# A nanobody against a mycobacterial invasion-associated protein

How do you grip a surface where greasy side chains, exposed backbone and positive charges all lie close together? Each asks for different chemistry, and every polar group we bury gives up water and needs a new partner. That is the problem posed by this site on the invasion-associated protein of Mycobacteriaceae. Nothing here is measured: every structure and every effect on binding is a prediction.

The target, possibly one domain of the full protein: MIRRAGSQMGVPYSWGGGSLQGPSKGVDSGANTVGFDCSGLVRYAFAGVGVLIPRFSGDQYNAGRHVPPAEAKRGDLIFYGPGGGQHVTLYLGNGQMLEASGSAGKVTVSPVRKAGMTPFVTRIIEY

Our starting nanobody: QVQLQESGGGLVQPGGSLRLSCSASGSIDGKFILGWYRQALGKQRELVANIASDGVANYIDSVKGRFTISRDNAKNMVYLQMNSLKPEDTAVYFCNALDFSDDDDDPVIDYWGQGTQVTVSS

Structure prediction before any mutation:
């Protein structure tokens, strides 16, 4: 799952982009860009291990077990904004996360940002 | 399979500079995220900077403008240039490599160096 998402580093950010099979054309501002938005990337990642999660980040926030950030493990989902509705990333452990970043314009690995983080991370797969 | 070794640590006065080096043995071809972490006495290890295979670097706020991470793929080296050092930068600095090069179902693995001490003291 994580290696599948990591293989997409450098792929453009695209609003509404991302299918279960890979980058895709988005909608509106993303209509001419093949890529991923934040929730599309993580949904693509989990599809690789046969797990289907919701398309939108706010629904993804509630699609697994809520875990305190201090107990976050590699593979947990990190959310931002009220109810997780603004952004989602994939935790890589050791303070790093993989994200389709609108500000970076692409899929990249970033330091975990604490500002705006929801009270919990979401664990989809128990291990 | 990848072994990392840090060098370049030492004692330096506030405002001084050091350049840390990390050499990798074995292959780091493909998609690696290379990074520097630090651990001050009594604290948890924290990310300082990372750099992707395409050269994109990220920094924590406390070191932006003072530290520069770089990589030399031909030499299998990653560097941390540390300028305007402060006493709060005192820590053991660790090199890290996160390997995304393999497409199979194997778990993602970090590789760590043994660490090099940086001490900023008057």
């Amino acid at each position: 799952m994580i290696r599948r998402a990591g293989s997409q580093m450098g792929v453009p950010y695209s609003w509404g982009g991302g299918s279960l099979q890979g980058p895709s054309k988005g909608v509106d501002s993303g209509a001419n860009t093949v890529g991923f938005d934040c929730s599309g990337l993580v949904r693509y990642a989990f599809a690789g291990v046969g797990v289907l999660i919701p398309r939108f980040s706010g629904d993804q926030y509630n699609a697994g077990r809520h875990v305190p950030p201090a107990e976050a493990k590699r593979g947990d989902l990190i959310f931002y904004g009220p109810g997780g509705g603004q952004h989602v990333t994939l935790y890589l452990g050791n303070g790093q996360m993989l994200e389709a970043s609108g500000s970076a314009g692409k899929v990249t690995v970033s330091p975990v940002r604490k500002a705006g983080m929801t009270p919990f991370v979401t664990r989809i797969i128990e291990y | 399979q990848v072994q990392l070794q840090e060098s370049g640590g030492g004692l330096v006065q506030p405002g001084g500079s050091l350049r840390l080096s990390c050499s990798a043995s074995g292959s780091i071809d493909g998609k690696f995220i290379l990074g520097w972490y630090r651990q001050a006495l009594g604290k948890q290890r924290e990310l300082v900077a990372n750099i992707a295979s395409d050269g994109v670097a990220n920094y924590i706020d406390s070191v932006k403008g003072r530290f520069t991470i770089s990589r030399d793929n031909a030499k299998n080296m990653v560097y941390l240039q540390m300028n305007s050092l402060k006493p709060e930068d005192t820590a053991v600095y660790f090199c890290n490599a996160l390997d995304f090069s393999d497409d199979d179902d194997d778990p993602v693995i970090d590789y760590w160096g043994q660490g090099t001490q940086v001490t900023v003291s008057s």

Numbering runs sequentially along each chain, without an antibody scheme. At the outset, the binder's CDR2 faces the target strand from Lys106 to Pro111. CDR1 reaches the target's Ser7 and Met9, CDR3 lies along the helix carrying Arg3 and extends to Arg74, and the framework meets Asn94 and Gln96. A script picks the substitutions, and we compare each mutant with the working design, the best so far.

## CDR2 and its neighbours

We begin with Val56His in the binder's CDR2, and predicted affinity is essentially unchanged. Valine only grazes the target's Lys106 and Thr108, whereas histidine rests against Lys106. That added contact apparently buys little, so we keep valine.

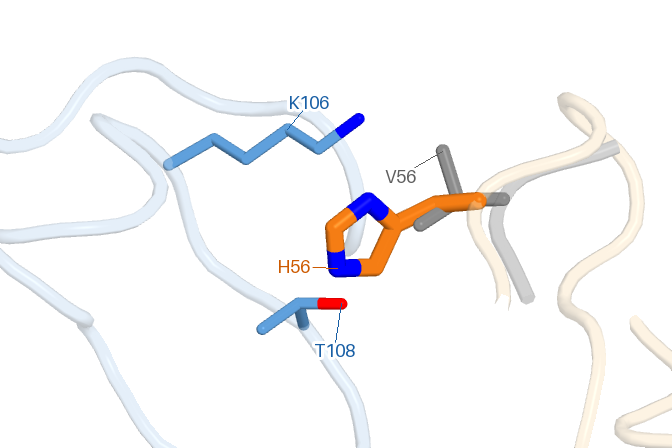
Val56His beside the target's Lys106 and Thr108, with the old side chain gray, the new one orange and target residues blue. Throughout, dashed lines are the polar contacts of just the one model drawn; some don't hold up in repeat predictions, and the text doesn't count them.

Next come Asn58Lys in CDR2 and Asp104Glu in CDR3, and this mutant is far less likely to bind, by the model. Asn58 hydrogen-bonds to the backbone of the target's Val109 and leans on Pro111, while Asp104 just brushes Arg3. The mutant cannot be placed reliably, so we have no new contacts to read. Losing the amide at 58 is a plausible cause, though the two changes are not separated.

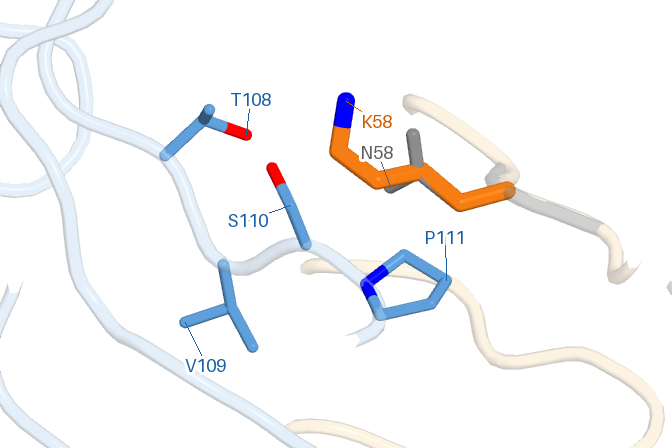
Asn58Lys, laid onto the earlier design's pose, with target residues Thr108 to Pro111.

With Ile33Met, Asp54Thr and Asp110Asn together, predicted affinity decreases sharply. In the working design, Ile33 nestles against the target's Met9 and Val109, Asp54 pairs with Lys106, and Asp110 forms a salt bridge with Arg74 and a hydrogen bond with Asn94. The mutant has no dependable docking. It removes acidic partners while reshaping a hydrophobic contact, and any of these could be responsible.

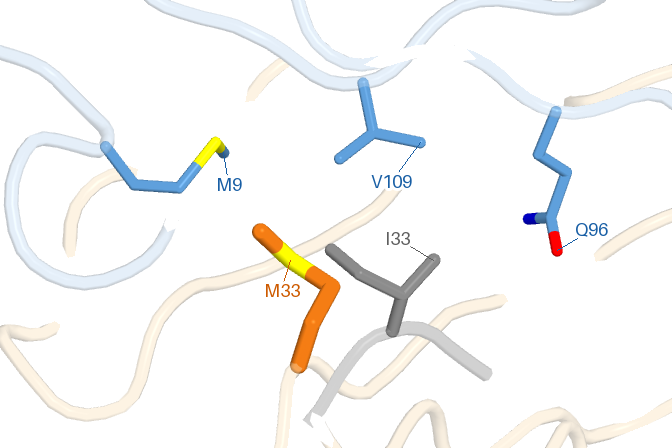
Ile33Met with the target's Met9, Gln96 and Val109.

Val56Arg, on its own, is predicted to bind far worse. Valine's light touch on the target's Lys106 and Thr108 gives way to an uncertain placement of the whole binder. Since histidine fits here, bulk alone is a poor explanation; more likely, a long, positively charged side chain is unwelcome beside Lys106. We still have our starting design.

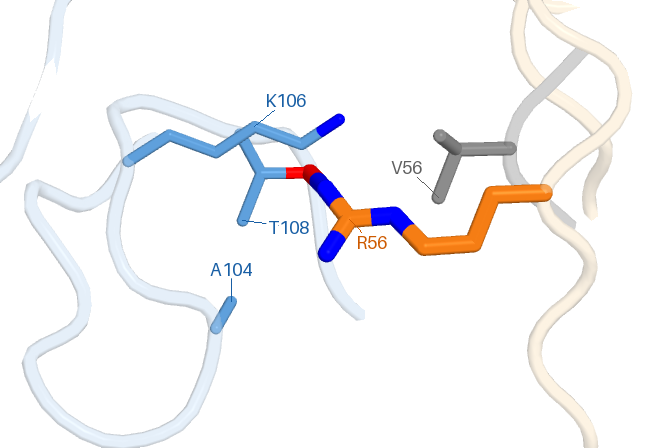
Val56Arg near the target's Ala104, Lys106 and Thr108.

## The helix and the surface around Met9

Now take Lys31Asn in CDR1 with Phe100Leu in CDR3: predicted affinity increases. Lys31 lies against the target's Ser7 and hydrogen-bonds to its backbone; asparagine bonds to the backbone of Gly6 instead. Phe100 presses on Gly6, Met9 and Leu92, while the smaller leucine merely skims Ile2, Arg3 and Gly6. Elsewhere, the binder's Ser101 gains a backbone hydrogen bond to Arg3, and Asp54 loses its salt bridge to Lys106.

These contacts do not obviously explain the gain. Shedding a positive charge may help, or CDR3 may settle more easily without the ring. Both substitutions enter the working design.

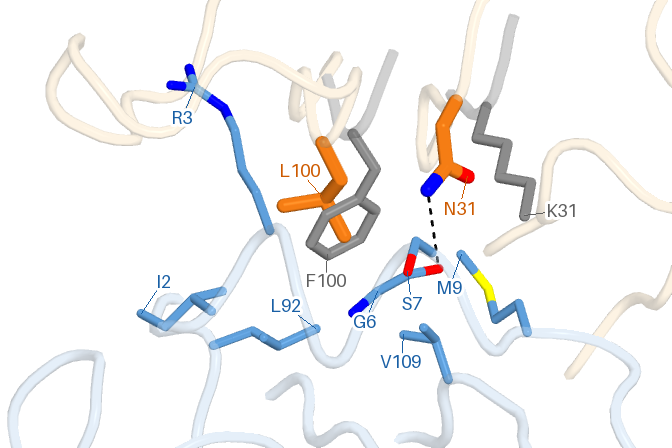
Lys31Asn and Phe100Leu with target residues including Arg3, Gly6, Ser7, Met9 and Leu92.

Combine Ile33Arg, Tyr59Gly and Val108Thr, and the model finds binding much less likely, offering no trustworthy complex. Arginine puts a charge where isoleucine meets the target's Met9 and Val109. Threonine makes position 108 more polar, where valine contacts Ile2, Arg3 and Arg74 and bonds to Arg74 through its backbone. Tyr59 hardly reaches Pro111, but glycine could loosen the binder itself. We cannot apportion the loss.

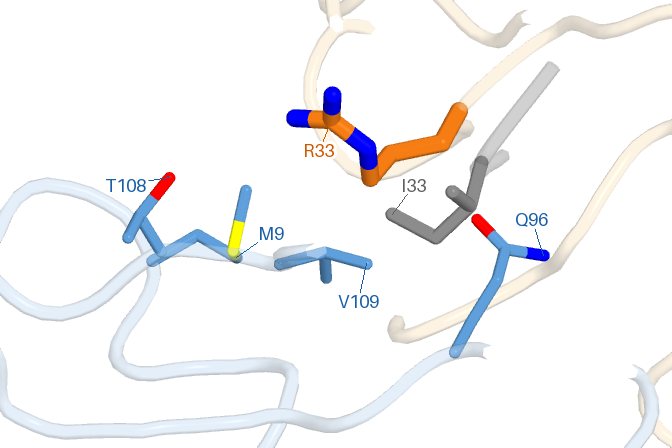
Ile33Arg among the target's Met9, Gln96, Thr108 and Val109.

Ala52Glu, a lone substitution in CDR2, is predicted to bind better. Alanine contacts only the target's Met9. Glutamate keeps that contact, lies against Thr108, hydrogen-bonds to Thr108 and the backbone of Val109, and forms a salt bridge with Lys106. The binder's Asp54 also regains its bridge to that lysine. The longer side chain seems to suit this spot twice over, with a carbon stem for packing and a carboxylate that reaches polar partners. We carry Glu52 forward.

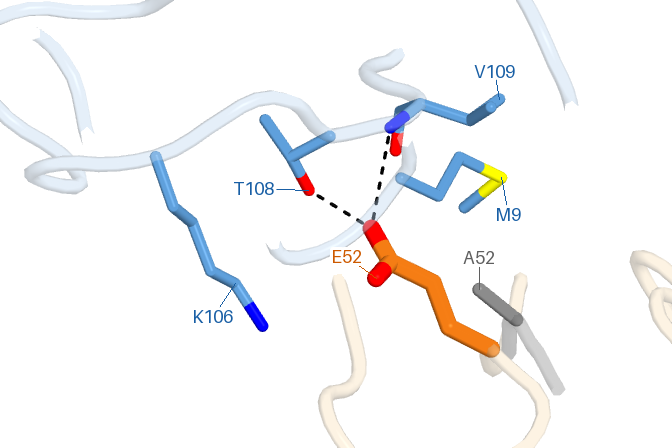
Ala52Glu with the target's Met9, Lys106, Thr108 and Val109.

## Around Lys106 and Arg3

Asp54His with Val56Thr leaves predicted affinity about level. Histidine gives up the salt bridge to the target's Lys106 and only grazes Met9. Threonine, unlike valine, sits firmly against Lys106 and hydrogen-bonds to it, while the binder's Asp99 loses its backbone bond to Arg3. Gains and losses may cancel, and the working design stays.

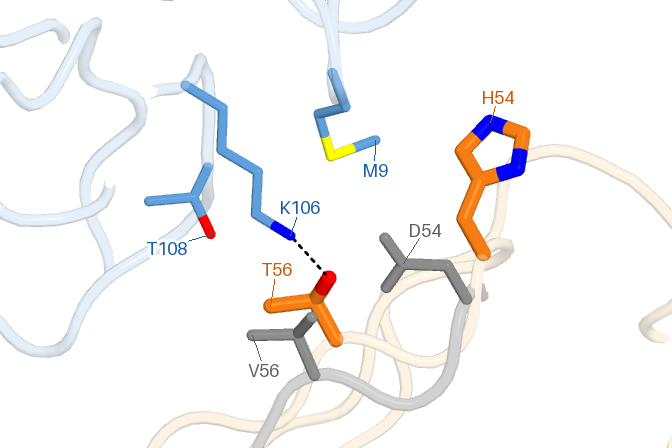
Asp54His and Val56Thr near the target's Met9, Lys106 and Thr108.

For Asp106Glu in CDR3, the model sees no real change in the likelihood of binding. Aspartate's backbone hydrogen-bonds to the target's Arg3, whereas glutamate makes only glancing contact. The charge is preserved, and that particular bond appears dispensable. We keep aspartate.

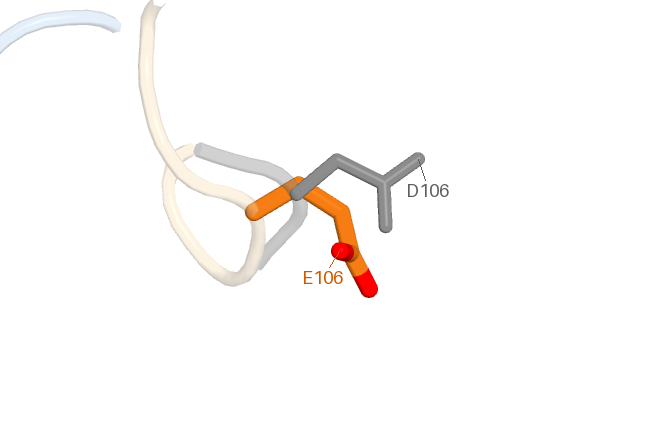
Asp106Glu, with no target residue close enough to be drawn.

Asn31Ser, Asn96Asp and Asp99Glu arrive together, and predicted affinity decreases greatly as the binder adopts a different pose. Position 31 trades its bond to the backbone of the target's Gly6 for a backbone bond to Arg3. Glu99 loses the hold that Asp99 has on Arg3, and the binder's position 96 has no lasting target contact either way. These modest-looking changes may disturb the shape of the loops, but none can be singled out.

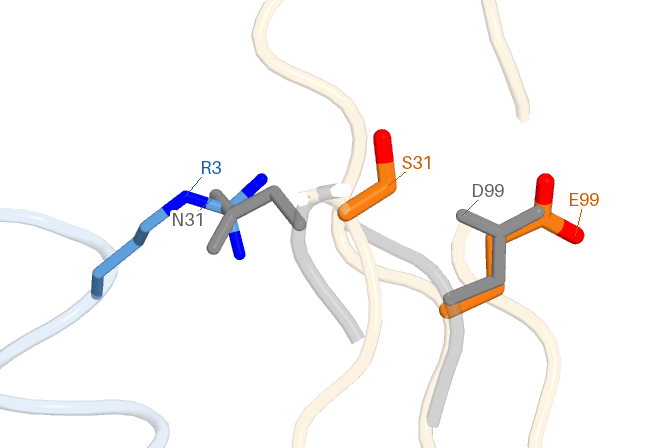
Asn31Ser and Asp99Glu near the target's Arg3, with the old binder laid onto the new pose.

Ser101Gly is predicted to bind about as well as the working design. In this comparison, serine and glycine both only skim the target's Arg3, suggesting that the hydroxyl contributes little. The binder's Ile33 also slips off Met9 without evident cost. Serine stays.

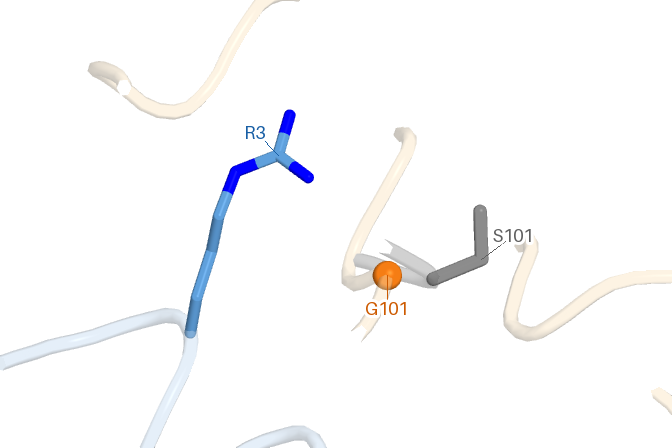
Ser101Gly beside the target's Arg3.

## The strand from Lys106 to Pro111

With Val56Thr, Asn58Gln and Asp103Ser, the nanobody is more likely to bind, by the model. Thr56 again lies against the target's Lys106 and hydrogen-bonds to it. Gln58 keeps asparagine's contacts with the Val109 backbone and Pro111, and adds hydrogen bonds to Thr108 and Ser110, resting on Ser110 too. Ser103 gives up aspartate's faint contact with Arg3 and Arg4. Nearby, the binder's Leu47 gains contact with Gln96, and Asn50 bonds to the Val109 backbone.

Glutamine offers reach while retaining the amide that lysine lacks, which makes it an attractive explanation. Still, no mutant isolates it, and all three substitutions join the working design.

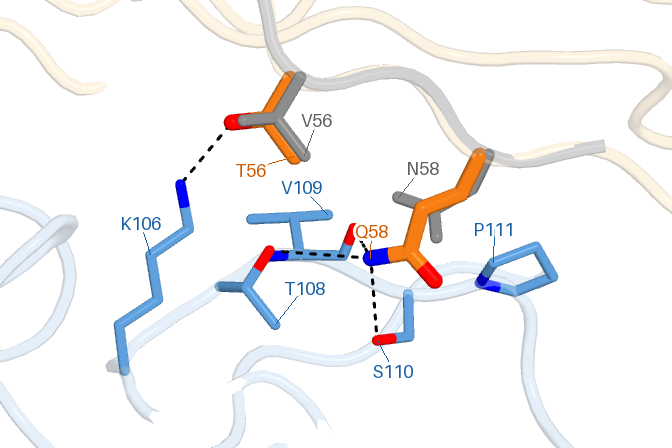
Val56Thr and Asn58Gln along the target's Lys106 and Thr108 to Pro111.

Then we try Asn50Glu in CDR2, and predicted affinity decreases steeply. Asn50 hydrogen-bonds to the target's Gln96 and the backbone of Val109; with glutamate, the model settles on no convincing arrangement. An amide can donate and accept hydrogen bonds, while a carboxylate only accepts. The likely problem is a longer, charged group in a neutral network, close to the binder's own Glu52.

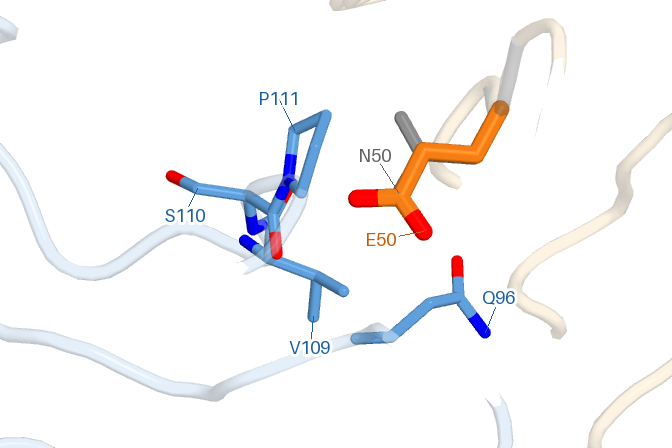
Asn50Glu, laid onto the earlier design's pose, with the target's Gln96, Val109, Ser110 and Pro111.

## CDR3 against the helix

Leu98Val with Leu100Ile is predicted to bind worse. Leu98 rests on the target's Leu92, whereas the shorter valine only brushes Gln96. Ile100 makes firmer contact with Gly6 and Met9 than leucine does, yet the binder's Asn31 loses its bond to Gly6. As with phenylalanine, closer packing at 100 does not accompany a better prediction. Losing Leu92 may be the cost, though the changes are entangled, and both leucines stay.

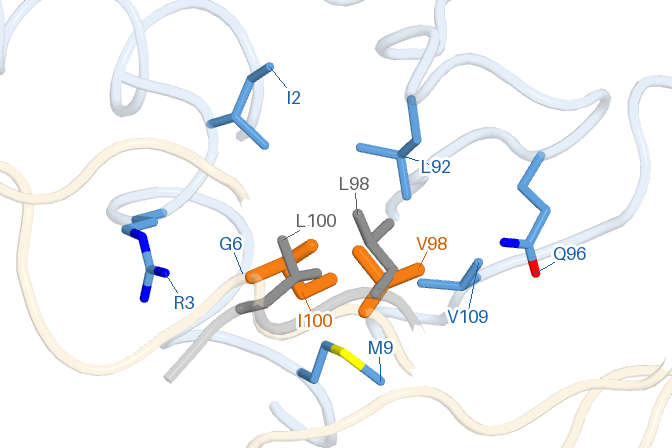
Leu98Val and Leu100Ile with target residues including Gly6, Met9, Leu92 and Gln96.

Asp99Trp makes binding less likely, by the model. Aspartate's backbone bonds to the target's Arg3, but tryptophan finds no stable contact. The binder's Ser101 and Asn31 also lose their bonds to Arg3 and Gly6. Since glutamate at 99 lets go of Arg3 as well, the short aspartate may help hold the loop in shape. We retain it.

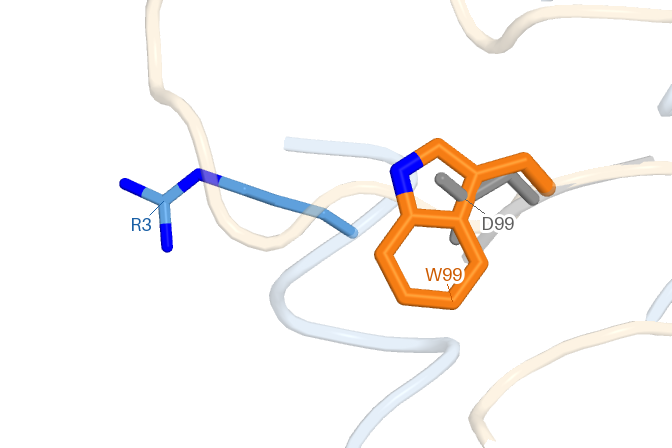
Asp99Trp near the target's Arg3.

## The whole interface

The best design overall carries Lys31Asn, Ala52Glu, Val56Thr, Asn58Gln, Phe100Leu and Asp103Ser. It is predicted to bind far better than the start, with a confidently modelled interface.

Its sequence: QVQLQESGGGLVQPGGSLRLSCSASGSIDGNFILGWYRQALGKQRELVANIESDGTAQYIDSVKGRFTISRDNAKNMVYLQMNSLKPEDTAVYFCNALDLSDSDDDPVIDYWGQGTQVTVSS

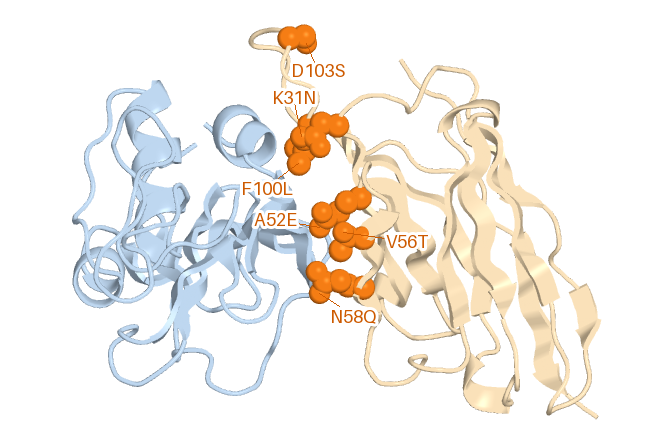
The final complex, target pale blue and binder pale orange, with side chains that differ from the start as orange spheres.

So what does this target want? Along its Lys106 to Pro111 strand, the predictions favor polar side chains with the right reach: glutamate at binder position 52, neutral amides at 50 and 58, and threonine at 56. Glu52 has the clearest support, although in the final model it keeps its hydrogen bonds while Asp54 supplies the salt bridge to Lys106.

Elsewhere, the favored design sets hydrophobic Ile33 against the target's Met9 and Val109, Leu98 against Leu92, and Val108 against Ile2, Arg3 and Arg74. The binder's Asp110 pairs with Arg74, and its framework Tyr37, Leu47 and Trp112 cover Asn94, Gln96 and Pro111. At the helix, Asn31 holds Gly6 and the CDR3 backbone holds Arg3, with aspartate preferred at 99 and a lightly engaged leucine sufficient at 100.

The predictions argue against arginine at 56, glutamate at 50 and tryptophan at 99. Less certainly, because those substitutions come in company, they discourage positive charge at 33 or 58 and a shorter side chain at 98. They favor acids where a positive partner is within reach, and neutral amides where the target offers neutral ones.